# Mutations at the interface of a minibinder with a bacterial polyketide cyclase/dehydrase

The target was a bacterial polyketide cyclase/dehydrase.

Target sequence: MSKVSMSTRIDASANQVWKVLSDFNGIPVFVDAFEKSTMEGLGVGAVRSLTLKSGGPPIVEKLERIDELAKTLSYSIVTSPLPLKDYFSTVEVIDLGSGQCEVKWYSTFEPKDVPEAEAVKIVEGVYTGGFEGLKKLFGAKLLK

Starting minibinder: MSRRRRRFLRALRRFLREVRRRYGRRLRIEVDIYLRESPDGDTYYVFAFDERGRSLGSFPYRS

Predicted structure:
């Protein structure tokens, strides 16, 4: 069982960041690697299909858990071009006070036909890109 | 008002019409708009919510 756990500090309130992250279909807004997302269903059990700007097959993911009070969301891969198997991931937003929060993003998975180190680097790259996108978004000027 | 800002406002109006079509015309919609300015162009990030804070959709707009 391979694991990745990463976190970052965001200069925005936990509530503001959670409102963005809790939109399961909204990830292309802040992750530049994705061209678009389409989603079937609502709430737990919903499935998003993420189209990559680089092309190729979509990443299809299922919402497994969402807890508005704990500000946690978990999802799994249904199908993907990534060399991963049994992928289960959680995003958590932790209030740090003073208009700041911590975003934790962690997963368990198995490598699929690649060394573990390669699978880990792929997942870490995804999380780094997501954190960079969140920082760009919340570094932007709120107009209202 | 700049030409870029007018184009964004048209995109925003189209987005809000679609939200109302999908979720109801009398729905109260709260909108958060973020603007990131850069040498390569501006990016608007739009997030729509109902009164309970549930997401009704979002989109980026690059000028």

All structures and binding effects described here were computed, not measured.

## The face of the binder's sheet

The first design changed binder Asp32 to Ala and Tyr45 to Asp. Asp32 had formed a salt bridge with target Lys19, and Tyr45 had rested against target Val29 and Leu137. The variant was expected to fall short of the starting design in binding. It could not be placed reliably on the target. Losing an ion pair or bringing a carboxylate to a hydrophobic patch could each have been responsible.

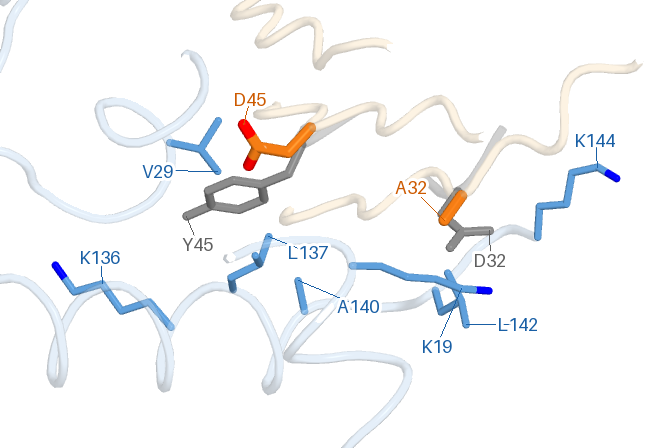
Binder Tyr45 to Asp and Asp32 to Ala near target Lys19, Val29 and Leu137, with old side chains gray, new ones orange and target residues blue. Throughout, dashed lines are the polar contacts of just the one model drawn; the discussion ignores those that don't recur across predictions.

Returning to the start, the next design changed Gly57 to Ser and Pro60 to Lys in the binder's third strand. Gly57 had grazed target Asp23, and Pro60 had lain against target Val29. The pair greatly strengthened predicted binding and became the current lead. Ser57 remained peripheral, while Lys60 kept the Val29 contact and formed a salt bridge with target Asp32. The binder's own Asp32 lost its bridge to target Lys19. The new ion pair plausibly helped, as might replacing two poor strand formers, but neither mutation was tested alone.

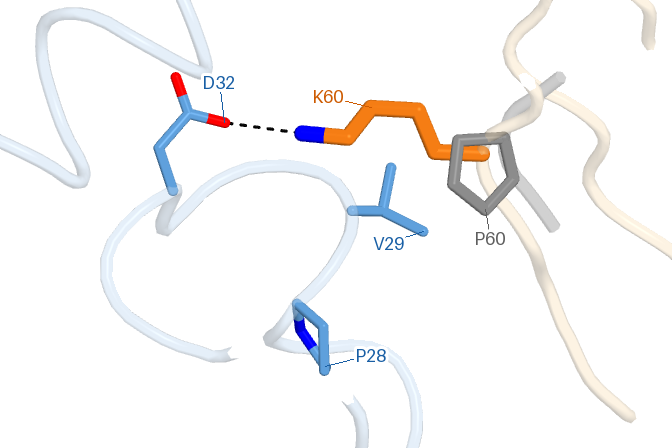
Binder Pro60 to Lys beside target Pro28, Val29 and Asp32.

Binder Phe49, which leaned on target Lys19, was then changed to Lys, and Ser57, at the fringe of target Asp23, to Asp. Engagement with the target likely faded sharply. Lys49 made no lasting contact, and Asp57 hydrogen-bonded to target Asn25 but sat close to Asp23. Each mutation put a charge where the target offered the same sign, so repulsion may have contributed at either site.

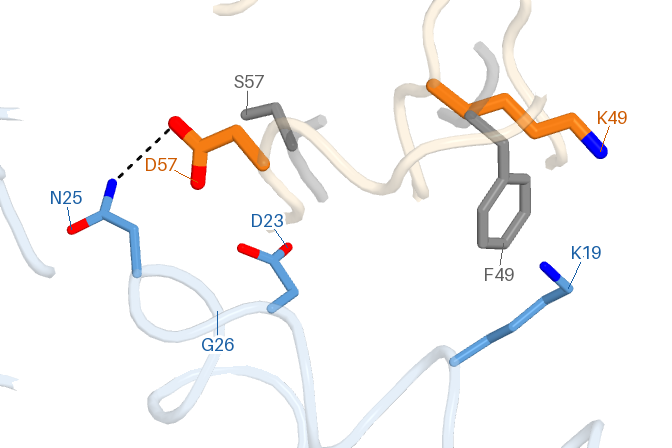
Binder Ser57 to Asp and Phe49 to Lys near target Lys19, Asp23 and Asn25.

Another design changed binder Leu27 to Ile and Tyr34 to His. Leu27 lay in a loop without steady target contact, whereas Tyr34, in the first strand, touched target Leu137, Phe138, Ala140 and Leu142. The predicted effect was unfavorable. Ile27 remained uninvolved, and His34 retained only Leu137 and Leu142. The smaller, more polar ring probably covered this hydrophobic patch less well.

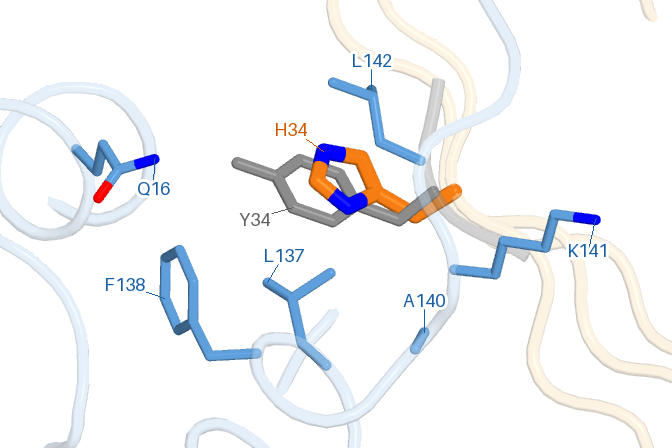
Binder Tyr34 to His among target Leu137, Phe138, Ala140 and Leu142.

## The first strand and its surroundings

Binder Ile33, which hydrogen-bonded backbone to backbone with target Leu143 and lay against its side chain, was changed to Glu. This left the modelled hold on the target much looser, with no dependable bound arrangement. Glutamate has the same backbone groups, so the likely loss was the branched, nonpolar side chain, which favors a strand and suits a neighboring leucine.

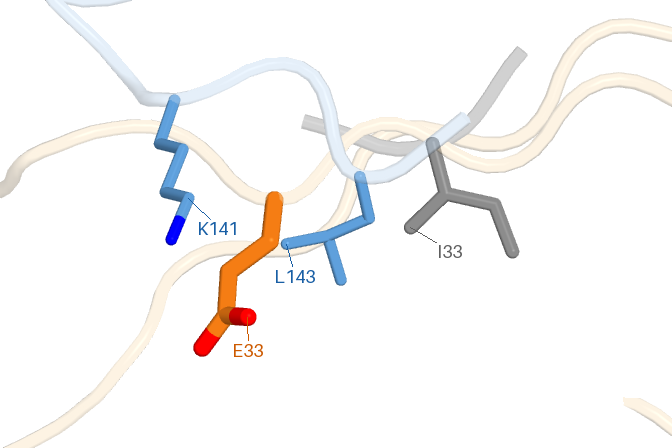
Binder Ile33 to Glu, laid onto the current lead's pose, near target Lys141 and Leu143.

The following design changed binder Val31 to Glu, Arg36 to Asn and Lys60 to Trp. Val31 had skimmed target Lys144, Arg36 had lain against target Lys136, and Lys60 had touched target Val29 and paired with target Asp32. The variant was predicted to be a much weaker binder. Glu31 gained a salt bridge to Lys144, but Asn36 only brushed the target, and Trp60 lay against target Pro28 and Val29 without the ion pair. The losses at 36 and 60 may have outweighed the gain.

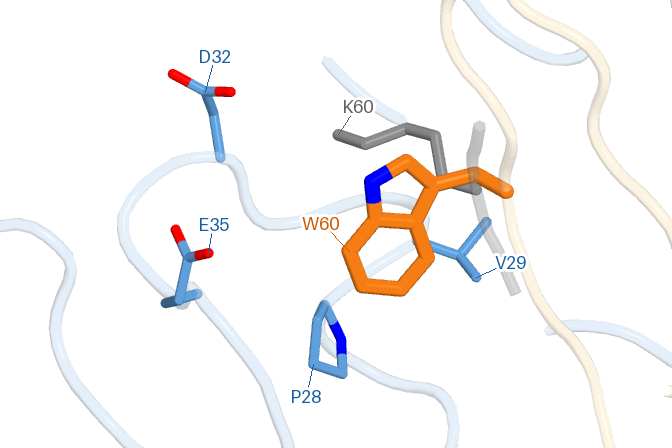
Binder Lys60 to Trp beside target Pro28, Val29, Asp32 and Glu35.

Binder Ile33, the partner of target Leu143, was next changed to Gln. The variant was expected to fall far short of the current lead, and its placement on the target was uncertain. Because a neutral amide fared like glutamate, charge alone seemed an insufficient explanation, and the position appeared to need isoleucine's shape or hydrophobicity.

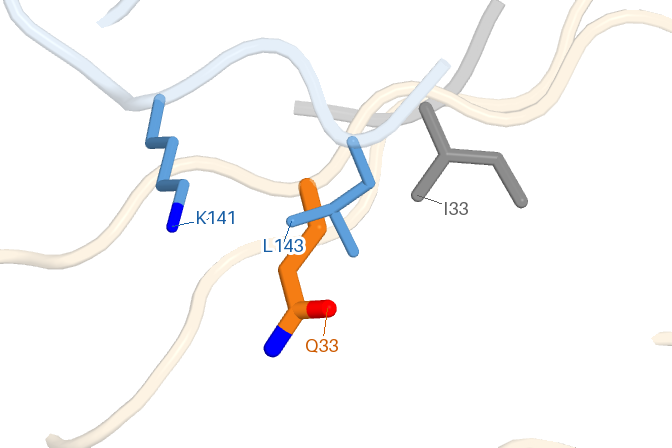
Binder Ile33 to Gln, laid onto the current lead's pose, near target Lys141 and Leu143.

One design combined binder Arg22 to Phe, Tyr23 to Ile and Phe47 to Trp. From the helix, Arg22 had hydrogen-bonded to the backbone of target Met39 and Tyr23 had touched target Leu42. In the second strand, Phe47 had met target Val20, Val29 and Leu137. Together the mutations greatly weakened predicted binding, and no convincing complex emerged. Tryptophan may have crowded its site, but the helix mutations could equally have been responsible.

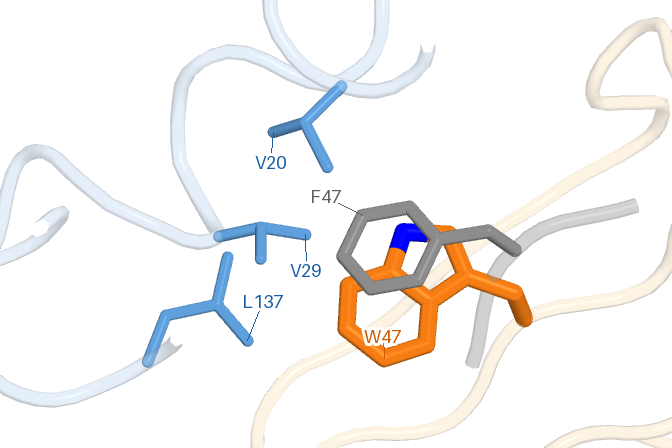
Binder Phe47 to Trp among target Val20, Val29 and Leu137.

Binder Tyr34 to Phe, Leu35 to Tyr and Lys60 to Val followed. Tyr34 had covered the target's patch from Leu137 to Leu142, Leu35 had paired with the backbone of target Lys141 and touched Leu143, and Lys60 had bridged to target Asp32. Engagement likely fell steeply, and the binder had no credible position on the target. Valine necessarily removed the salt bridge, but that effect could not be separated from the first-strand mutations.

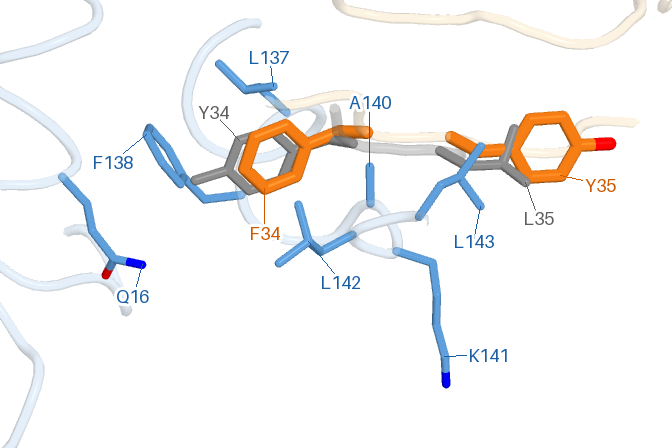
Binder Tyr34 to Phe and Leu35 to Tyr near target Leu137, Phe138, Lys141, Leu142 and Leu143.

## The loop and the helix

Binder Ser55, in the loop before the third strand, was changed to Leu. It had hydrogen-bonded to target Ser22 and the Lys19 backbone, and had touched target Asp23. The predicted effect was negligible, and the current lead was kept. Leu55 lay against Lys19 and Asp23, so added packing may have offset the lost hydrogen bonds.

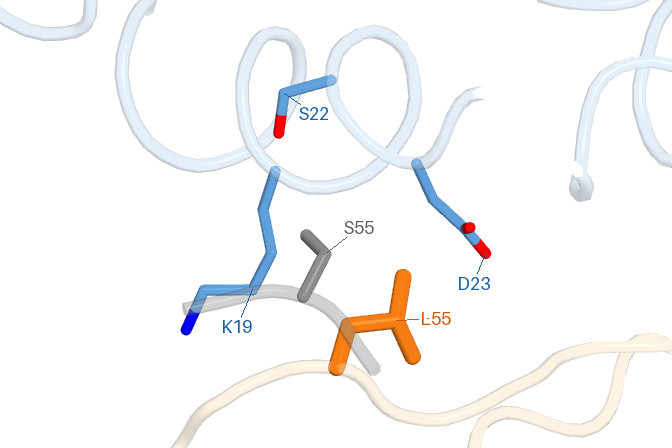
Binder Ser55 to Leu beside target Lys19, Ser22 and Asp23.

Binder Tyr23, which touched target Leu42, was then changed to Ile on its own. The modelled hold became far looser, and the complex could not be defined with confidence. In this background, the shorter, β-branched residue may have lost the reach to Leu42 or unsettled the helix. It could alone have accounted for the earlier result with Phe22 and Trp47.

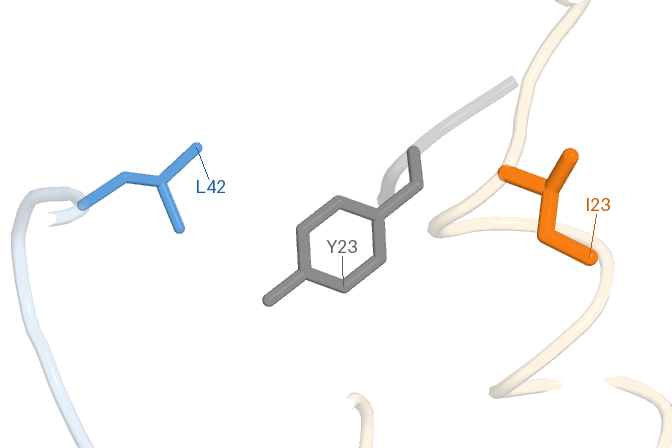
Binder Tyr23 to Ile, laid onto the current lead's pose, near target Leu42.

Its neighbor Arg22, hydrogen-bonded to the backbone of target Met39, was changed to Tyr. The variant was predicted to be about as effective a binder as the current lead and was not retained. Tyr22 hydrogen-bonded to the backbones of target Met39 and Gly41 and lay against Met39 and Leu42. A positive charge seemed dispensable here, although the extra contacts brought no evident gain.

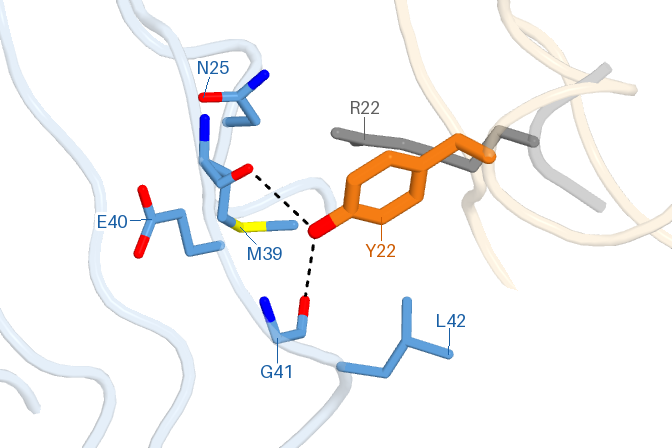
Binder Arg22 to Tyr beside target Met39, Gly41 and Leu42.

## The sheet opposite target Lys19 and Leu137

Binder Asp32, which by now only grazed target Lys19 and Leu142, was changed to Gln. The variant was expected to surpass the current lead in binding, and replaced it. Gln32 made only glancing contact with target Leu142 and Lys144, while binder Tyr45 gained target Ala140 and Lys60 gained a hydrogen bond to the target's Pro28 backbone. The contacts did not clearly explain the improvement, though glutamine generally suits a strand better than aspartate.

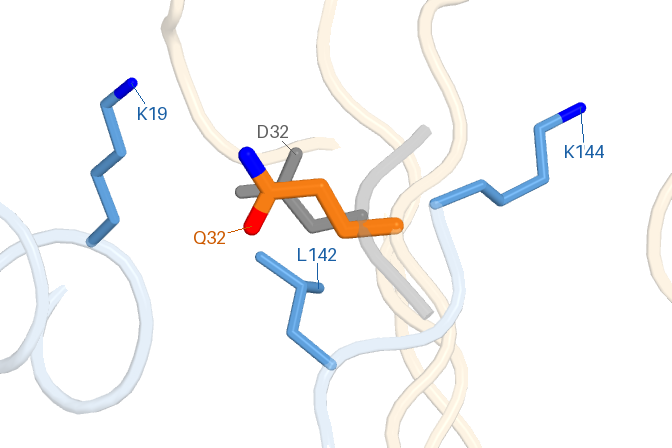
Binder Asp32 to Gln near target Lys19, Leu142 and Lys144.

The next design changed binder Tyr44 to Phe, Phe47 to Leu and Ser58 to Asn. Tyr44 had skimmed target Leu143, Phe47 had met target Val20, Val29 and Leu137, and Ser58 had hydrogen-bonded to target Asp23. The combination strengthened predicted binding and became the current lead. Phe44 made no steady contact, and Leu47 kept only Val20. Asn58 preserved the bonds to Asp23 and added one to the target's Lys19 backbone, while binder Gln32 bonded to target Gln16. This richer polar network may have helped, but no mutation was isolated.

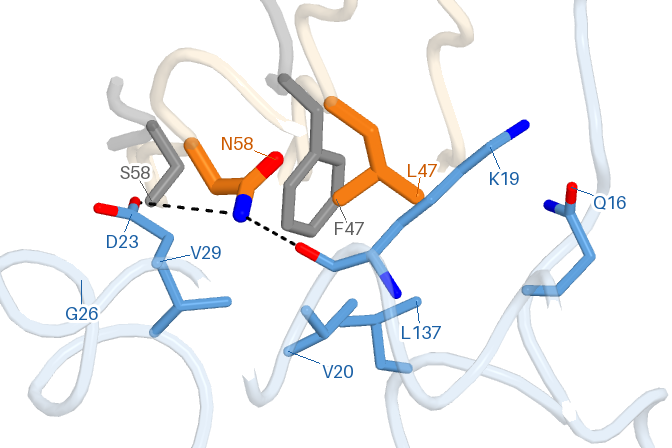
Binder Ser58 to Asn and Phe47 to Leu near target Lys19, Val20, Asp23, Val29 and Leu137.

Binder Tyr23 to Ile was then combined with Leu35 to Trp and Phe59 to Leu. Tyr23 had touched target Leu42, Leu35 had adjoined target Lys141 and Leu143, and Phe59 had brushed target Val29. Engagement likely remained steady, and the mutations were not carried forward. Ile23 and Leu59 made no lasting contact, while Trp35 kept the backbone pairing and lay against both Lys141 and Leu143. The cost of Ile23 thus seemed to depend on context, perhaps being offset by Trp35 or by the mutations adopted since.

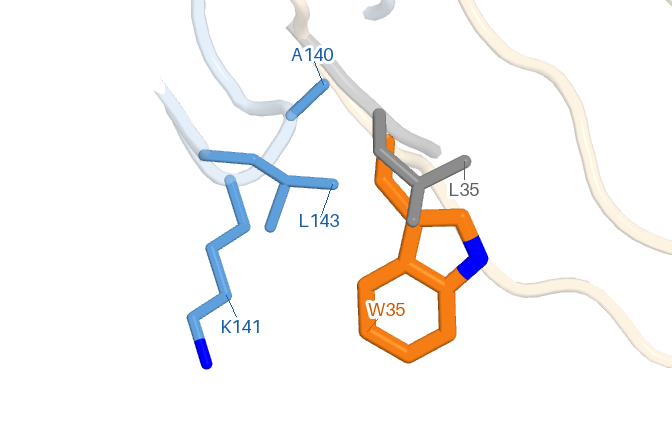
Binder Leu35 to Trp beside target Ala140, Lys141 and Leu143.

Binder Arg36, which lay against target Lys136 despite their like charges, was changed to Tyr. The predicted effect was strongly unfavorable. Tyr36 touched target Lys136 and Ala140, but binder Gln32 and Tyr34 lost hydrogen bonds to target Gln16, and Tyr23 lost target Leu42. The local contacts did not explain the decline, which may have reflected a shift of the whole binder.

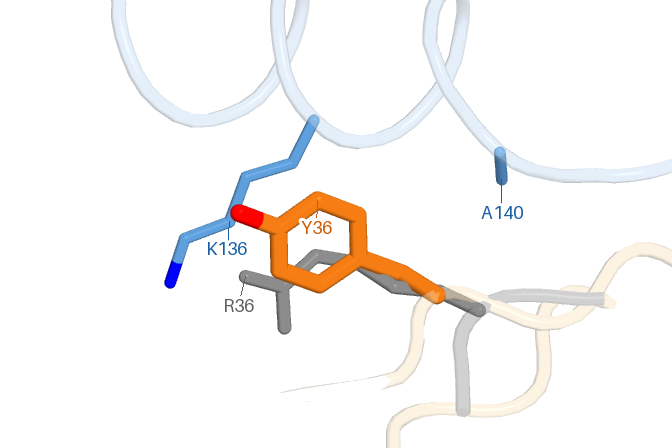
Binder Arg36 to Tyr beside target Lys136 and Ala140.

Binder Phe49 and Phe59, which respectively leaned on target Lys19 and brushed target Val29, were both changed to Met. The modelled hold stayed about as it was, and the current lead stood. Both methionines reproduced the old contacts, suggesting that neither site required an aromatic ring.

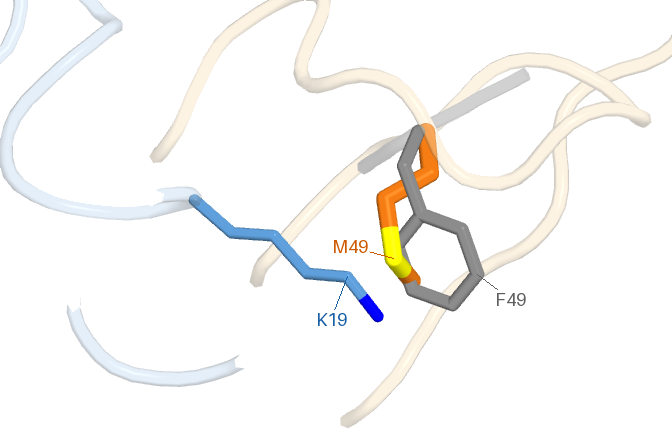
Binder Phe49 to Met beside target Lys19.

Binder Phe49, still against target Lys19, was also changed to Thr. The variant was predicted to bind about as well as the current lead and was not adopted. Thr49 still touched Lys19, so a small, uncharged side chain apparently sufficed.

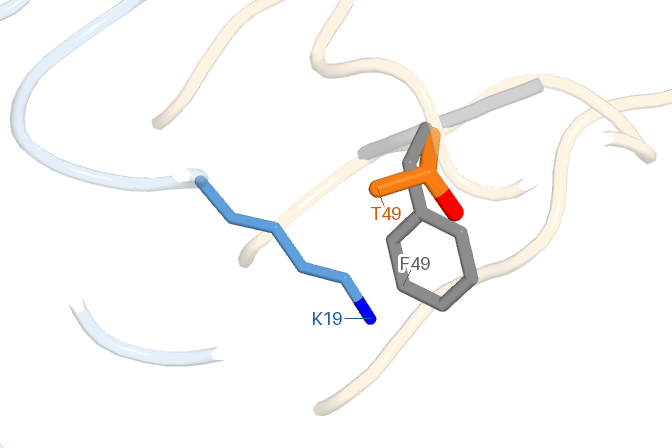
Binder Phe49 to Thr beside target Lys19.

## The interface as a whole

The best design carried Asp32 to Gln, Tyr44 to Phe, Phe47 to Leu, Gly57 to Ser, Ser58 to Asn and Pro60 to Lys. It was predicted to bind far better than the start, through a confidently modelled interface.

Its sequence: MSRRRRRFLRALRRFLREVRRRYGRRLRIEVQIYLRESPDGDTFYVLAFDERGRSLSNFKYRS

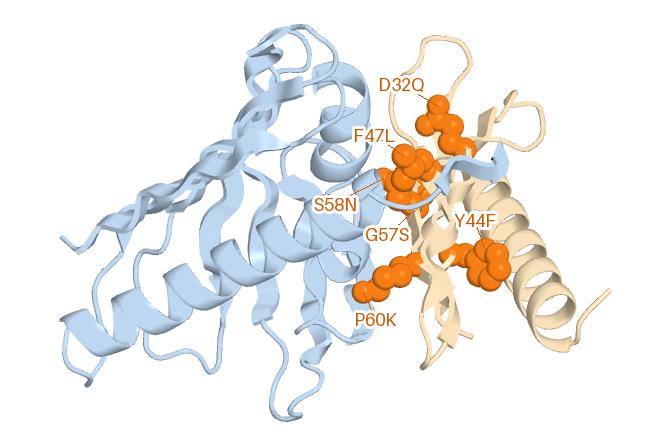
The whole complex, with the target pale blue, the binder pale orange and side chains that differ from the start as orange spheres.

The predictions favored a binder whose first strand paired with the target's Lys141 to Lys144 segment, with Ile at binder position 33, a hydrophobic residue at 35 and Tyr at 34 covering the patch around target Leu137. They preferred Gln to Asp at 32, and Arg to Tyr at 36. Across the sheet, the best design used Tyr45 and Leu47 against hydrophobic target residues, Asn58 for hydrogen bonds to target Lys19 and Asp23, and Lys60 opposite target Asp32, although these were never varied singly. Binder positions 22, 49, 55 and 59 tolerated the uncharged alternatives tried on them in otherwise sound designs.

The predictions argued most clearly against Glu or Gln at binder position 33, Tyr at 36 and, depending on context, Ile at 23. Combined mutations also cautioned against His at 34, Asp at 45, removing Lys60, and placing like charges opposite target Lys19 or Asp23.